User: What surface of the bacterial mitomycin resistance protein does this antibody Fv cover?

Target: MNSSRVPGEDSDLTELVNVGRSVARYFERIGITRIAQLVDQEPVDLYEQMSAAFGERLDPCLLDTVMSAVDQAEGRPARPWWHYTPQRKRLPAWRNR

Starting Fv: VH: QVQLQQSGPRLVRPSQTLSLTCAISGDSIGIPSRVWSWIRQSPSRGLEWLGRTFWDGEWNNKYAVSVESRITVNPDTSRNQFTLQLNSVTPEDTALYYCARLLGDDIFNNAFGYWGQGTLVTVSS VL: QSALTQPASVSGSPGQSITISCTGTSSDVRRFGFVHWYQQHPDKAPKVLLYEDDKRPSGVSSRFSGSKSGNTASLTISGLQAEDQADYHCQSDATASAVVFGGGTKLTVL

The two are predicted to dock like this:
């Protein structure tokens, strides 16, 4: 919708709490550049896509940040990324990570 | 005012362990958005990132591949400090060692905004 | 692994503008990472001068500016002053786990 935006510089993702220019580039790597694209996304799936695109297992706290971003895109309150760490560690594949 | 004050020996013999401490004032090591790093500098290698730690419910450590078999970074919340231990040193480990903290609260933006004063460590017999 | 190439030295006269380049040997400088710049005076720790390619921390003069095009980041110092004589380092921030510094550039103010 915003056709005047400079590619890679004006992602509306950076309007989200916890999402700075660095995190926005992780989303861009997997084709997500707008907040609307986060609606109905599964945070773990997005994290796995990011890790695959970079060819390495990314820091677990990135998943916490993605959980926050998806929540915000779906209209839920903004929380610091570490709010999501307990939820992440309850996932079987993520215990103690 | 965030300040990082380094301490530790300046001369270490080959095969021994290099151990340095970075004491923090004006900040707290246990804050999740704070990333604490060790960086060294030598004429032959320039600036070289060695590793870092931060708190995410547990201490999340990452080390440079070149030293990962020999390095440990140990946070200490009760003393508000963190240490570098580098085992089995050789003369190639002679360098000016810095501790550092990231500039901002984005753990994915590795701009180092706060630096210790530096400790020149010589590894020589 | 990426290597960042900087000129070993550059020089300029007071009042002139100079540019220091930082060139990556991979796509990380160009597409996925930020470049940060540090100023280091003799016997001092590095000081962050620019971050995220072109942002200035509070207290850094607007005489310092950054840009990035292709695989090359550039630091420009306008209105060169004697106190600008220092070493300048670039750093890539290409992935969460990749922190790489350039070899450094010695700036001499003539």

Reply: It covers a largely helical surface. The light chain lies over target Arg21, Arg25, Arg29 and Phe54. The heavy chain meets target Asp59, a hydrophobic patch formed by Val23, Tyr26, Cys61 and Leu62, and a helical stretch bearing Trp81, Trp82, Arg88 and Lys89. Numbering runs sequentially along each chain, without an antibody scheme. All structures and binding changes here are computed predictions, not laboratory measurements.

User: What does heavy p.Trp55Gly do?

Reply: Predicted binding is about the same. This CDR-H2 tryptophan only grazes target Trp81, and glycine makes no lasting contact. Nearby heavy residues lose some packing on target Trp81 and Cys61 and gain some on Trp82. The large ring seems dispensable, but the starting Fv remains the working design.

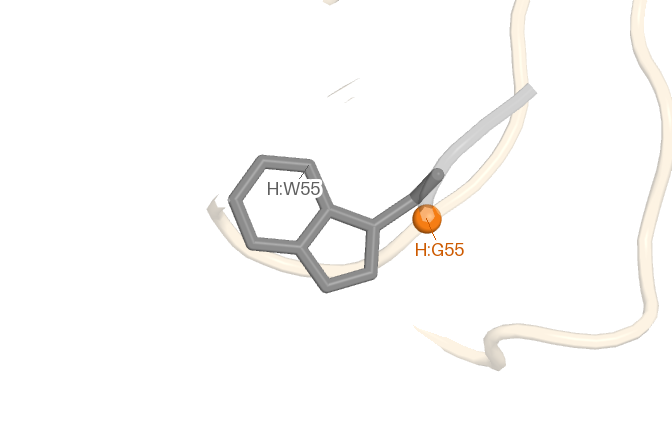
Heavy p.Trp55Gly, old residue gray and new orange, with no target residue (blue in close-ups) near enough to draw. Here and below, any dashes link polar atoms that lie close in one sampled model; the text follows the consensus of the predictions, so the two can differ.

User: And light p.Lys55Arg?

Reply: This mutant is predicted to bind better and becomes the working design. In CDR-L2, both lysine and arginine rest against target Arg21 despite sharing its positive charge. Flat guanidinium groups can stack, which might help, but the unchanged contacts do not explain the gain.

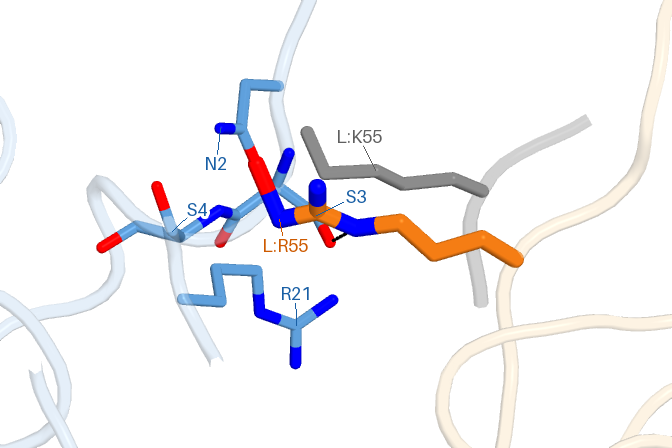
Light p.Lys55Arg with target Asn2, Ser3, Ser4 and Arg21.

User: How does heavy p.Phe108Tyr fare?

Reply: It is less likely to bind, by the model, so phenylalanine stays. That CDR-H3 residue nestles against target Val23, Cys61 and Leu62 and has a backbone hydrogen bond with Ser22. Tyrosine stays in the patch and bonds to the backbone of target Cys61 and Leu62, but loses the Ser22 bond. Accommodating a hydroxyl in these greasy surroundings may cost more than the new bonds repay.

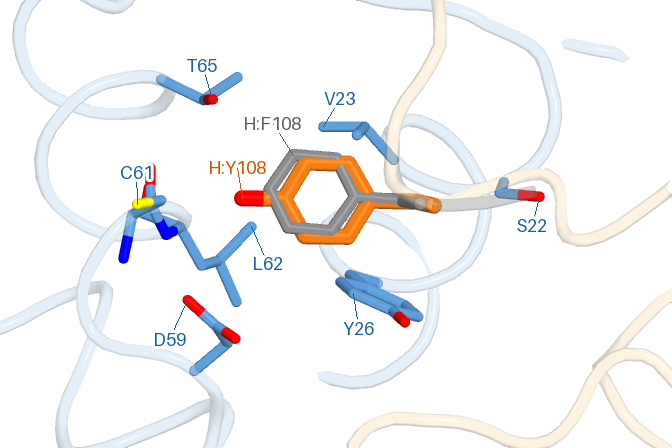
Heavy p.Phe108Tyr among target Ser22, Val23, Tyr26, Cys61 and Leu62.

User: What about light p.Asp54Ser?

Reply: The binding prediction hardly moves, and the replacement is not kept. Although this CDR-L2 aspartate pairs with target Arg21 in the starting complex, it only brushes it in the working design. Serine has no consistent contact, so apparently little is lost.

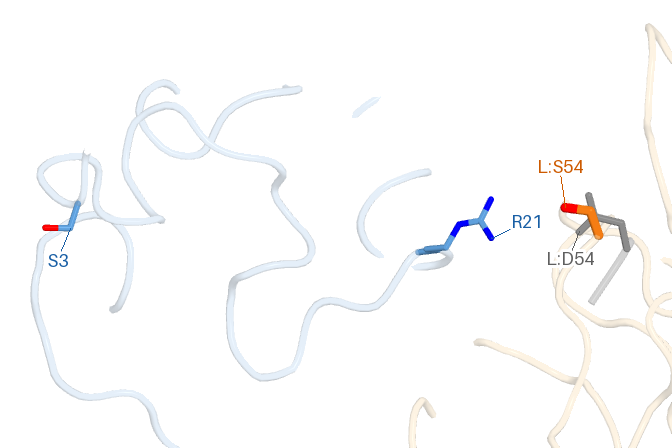
Light p.Asp54Ser near target Ser3 and Arg21.

User: What happens with heavy p.Pro32Leu?

Reply: The mutant is predicted to bind worse, and proline stays in CDR-H1. Both side chains lie against target Trp82. Elsewhere, heavy Phe54 leaves target Trp81 while two other residues gain hydrogen bonds, so the contacts offer no clear cause.

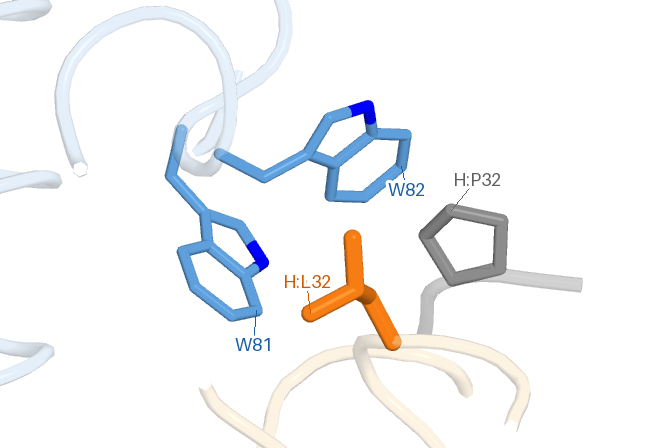
Heavy p.Pro32Leu beside target Trp81 and Trp82.

User: Suppose heavy p.Arg52Glu, heavy p.Asp106Trp and light p.Arg55Ser come together?

Reply: By the model, that mutant is far less likely to bind, and all three are dropped. Beforehand, heavy Arg52 forms a salt bridge with target Asp59, heavy Asp106 in CDR-H3 skims target Gly20 to Ser22, and light Arg55 leans on target Arg21. The mutant cannot be placed reliably, so its contacts are unknown. Glutamate could repel target Asp59 and tryptophan could crowd the interface, but no single replacement can be blamed.

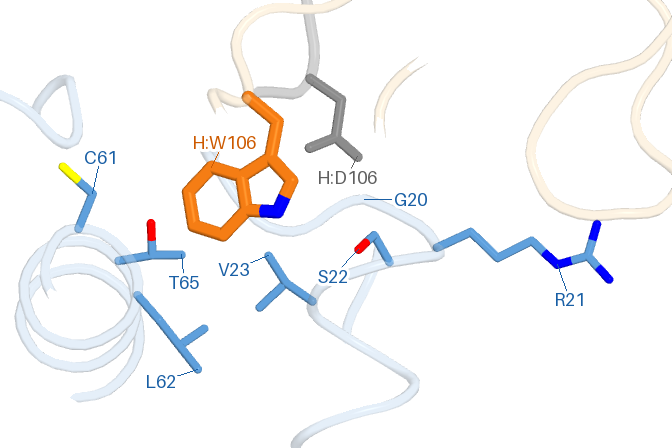
Heavy p.Asp106Trp with target residues including Gly20, Arg21, Ser22 and Val23.

User: What does light p.Phe32Asp change?

Reply: The mutant is about as likely to bind, by the model. This CDR-L1 position trades packing against target Phe54 for packing and a salt bridge with target Arg29, plausibly an even exchange. The working design keeps phenylalanine.

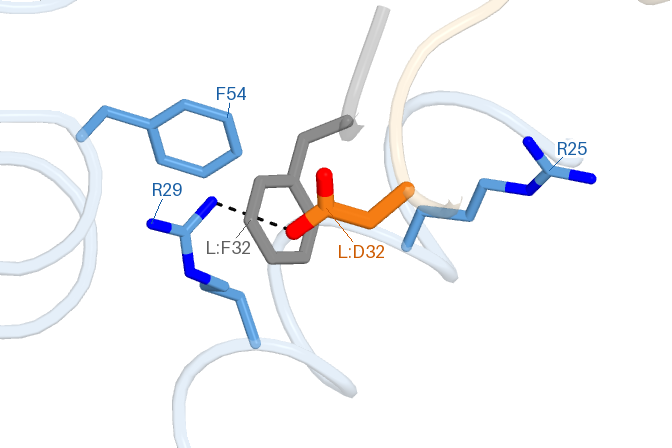
Light p.Phe32Asp with target Arg25, Arg29 and Phe54.

User: And heavy p.Phe54His?

Reply: It is predicted to bind far better and is carried forward. Phenylalanine in CDR-H2 touches target Cys61 and Trp81, whereas histidine lies against Cys61 and Asp59 and hydrogen-bonds to the latter. A smaller, polar ring may suit this border between charged and hydrophobic surface. The benefit may also be spread out, since heavy Asp56 gains a backbone hydrogen bond with target Lys89, light Ser97 bonds to target Glu56, and light Thr95 reaches target Leu58.

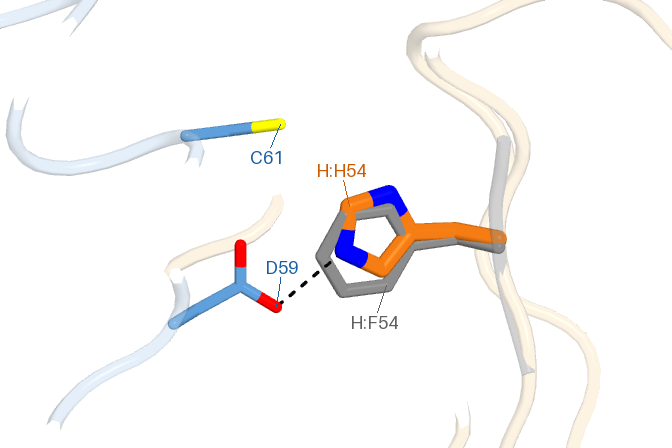
Heavy p.Phe54His with target Asp59 and Cys61, the old binder laid onto the new pose.

User: How about light p.Ala94Tyr?

Reply: Predicted binding holds level, so alanine stays. It scarcely reaches target Tyr26 from CDR-L3, while tyrosine hydrogen-bonds to target Arg29 and rests on target Phe54. Extra contacts alone evidently need not improve a design.

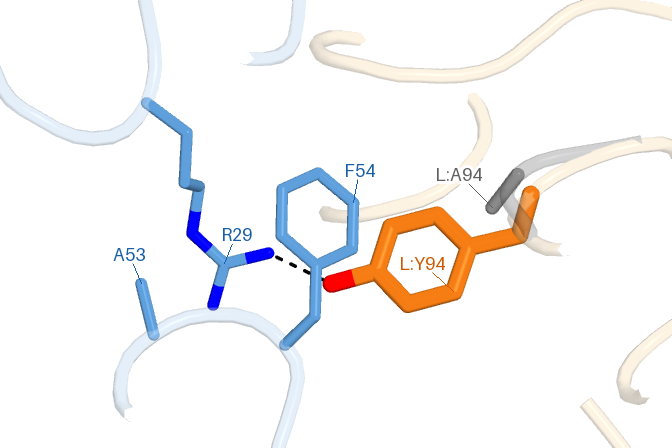
Light p.Ala94Tyr near target Arg29, Ala53 and Phe54.

User: What comes of heavy p.Arg52Tyr?

Reply: Much worse binding is predicted, and arginine is retained. Its salt bridge from CDR-H2 to target Asp59 becomes a hydrogen bond from an uncharged side chain, and light Thr95 loses its packing on target Phe54 and Leu58. This suggests that positive charge matters here, which also fits the triple mutant carrying glutamate.

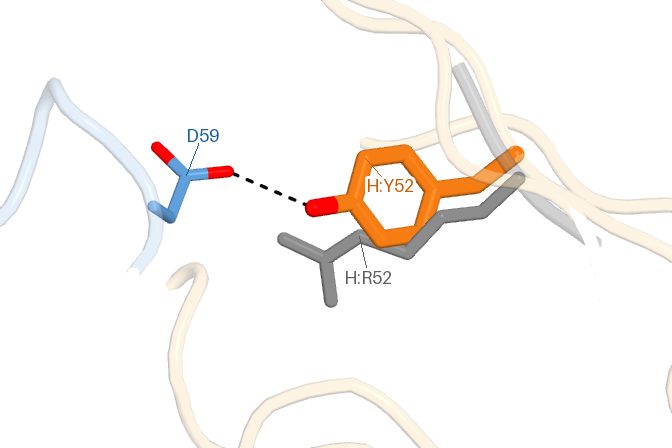
Heavy p.Arg52Tyr facing target Asp59.

User: And heavy p.Asp56Gln?

Reply: This mutant is far less likely to bind, by the model, and is set aside. The CDR-H2 aspartate, though near target Asp64, forms salt bridges with target Arg88 and Lys89, has a backbone bond with Lys89, and touches Cys61, Trp81 and Thr85. Glutamine keeps only the Cys61 and Trp81 contacts, probably giving up too much with little in return.

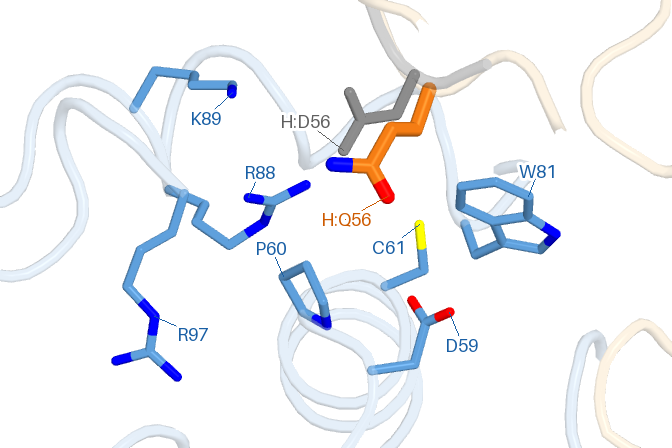
Heavy p.Asp56Gln among target residues including Cys61, Trp81, Arg88 and Lys89.

User: How does heavy p.Pro32Met compare?

Reply: It is predicted to bind about equally well, so proline remains. Both residues cover target Trp81 and Trp82. Flexible methionine may adapt to these rings more easily than branched leucine does.

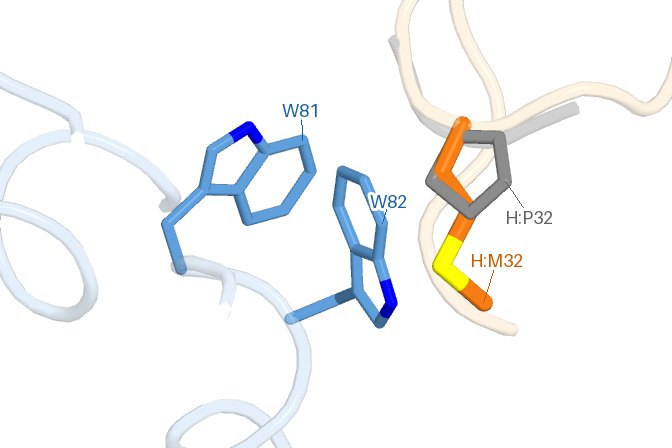
Heavy p.Pro32Met beside target Trp81 and Trp82.

User: What about light p.Phe32Tyr?

Reply: No real change in binding is predicted, and the working design stands. Phenylalanine has no stable contact at this stage, while tyrosine lies along target Glu28, Arg29 and Phe54. With aspartate also neutral, the position looks tolerant.

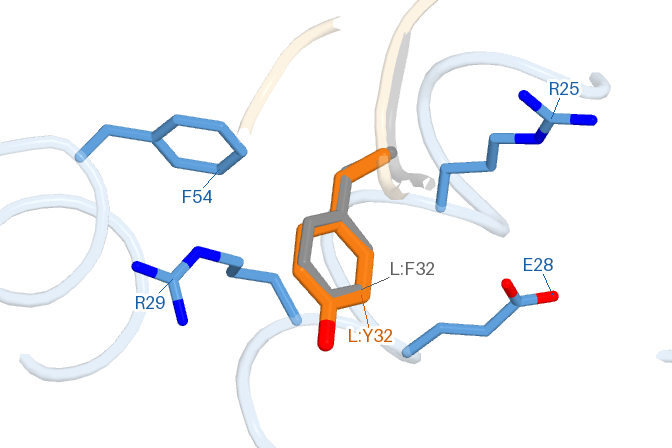
Light p.Phe32Tyr with target Arg25, Glu28, Arg29 and Phe54.

User: What does light p.Glu52Ser do?

Reply: The model makes this mutant less likely to bind, so glutamate stays. From CDR-L2 it holds target Arg21 through packing, a salt bridge and a backbone hydrogen bond. Short, neutral serine keeps only the backbone bond, suggesting that glutamate's reach and charge are useful.

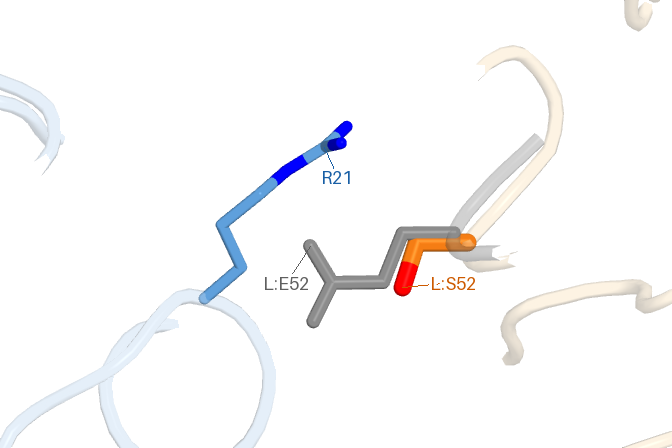
Light p.Glu52Ser facing target Arg21.

User: And heavy p.Asp56Tyr, heavy p.Glu58Asp and light p.Arg30Gly together?

Reply: The combination is predicted to bind better, and all three join the working design. Heavy Tyr56 keeps the packing on target Cys61, Trp81 and Thr85, loses the bonds to Arg88 and Lys89, and removes a negative charge near target Asp64. Heavy Asp58 preserves glutamate's salt bridge to target Lys89, without its packing. Light Arg30 in CDR-L1 only grazes target Arg25, and glycine has no lasting contact.

Meanwhile, heavy His54 exchanges target Asp59 and Cys61 for Trp81, so its hydrogen bond seems not to be essential. Tyrosine's ring may compensate for lost salt bridges as glutamine cannot, but no mutant isolates any of these replacements.

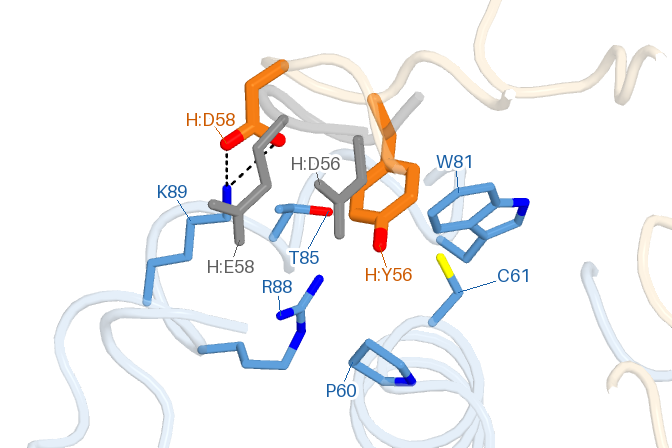
Heavy p.Asp56Tyr and p.Glu58Asp with target Pro60, Cys61, Trp81, Thr85, Arg88 and Lys89.

User: Which design is best overall?

Reply: That latest mutant, which is predicted to bind far better than the start, with a confidently modelled interface. It carries heavy p.Phe54His, p.Asp56Tyr and p.Glu58Asp, plus light p.Arg30Gly and p.Lys55Arg.

Final Fv: VH: QVQLQQSGPRLVRPSQTLSLTCAISGDSIGIPSRVWSWIRQSPSRGLEWLGRTHWYGDWNNKYAVSVESRITVNPDTSRNQFTLQLNSVTPEDTALYYCARLLGDDIFNNAFGYWGQGTLVTVSS VL: QSALTQPASVSGSPGQSITISCTGTSSDVGRFGFVHWYQQHPDKAPKVLLYEDDRRPSGVSSRFSGSKSGNTASLTISGLQAEDQADYHCQSDATASAVVFGGGTKLTVL

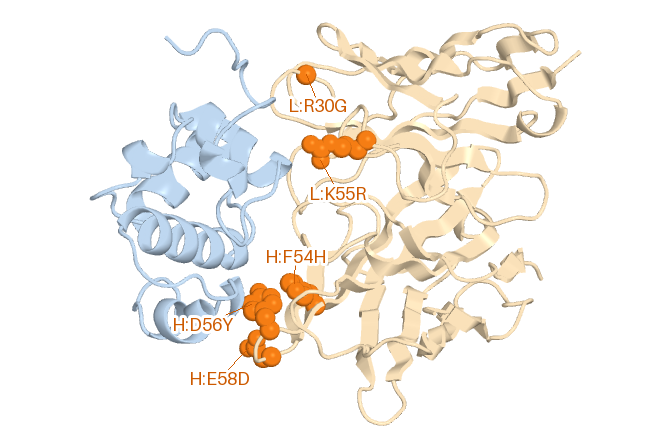
The final complex, target pale blue and binder pale orange, with side chains that differ from the start as orange spheres.

User: What does this target want from a binder?

Reply: The predictions favor opposite charges at two sites: heavy Arg52 against target Asp59, and light Glu52 against target Arg21. They prefer phenylalanine at heavy 108 in the hydrophobic patch, histidine at heavy 54, arginine at light 55, and proline or methionine at heavy 32 over the target's tryptophans. Tyrosine at heavy 56 and aspartate at heavy 58 are supported only as a set with light Gly30.

They disfavor losing either of those two charge pairs, adding a hydroxyl at heavy 108, or placing leucine at heavy 32 or glutamine at heavy 56. Heavy 55 and light 32, 54 and 94 tolerate the replacements tried, without predicted gain.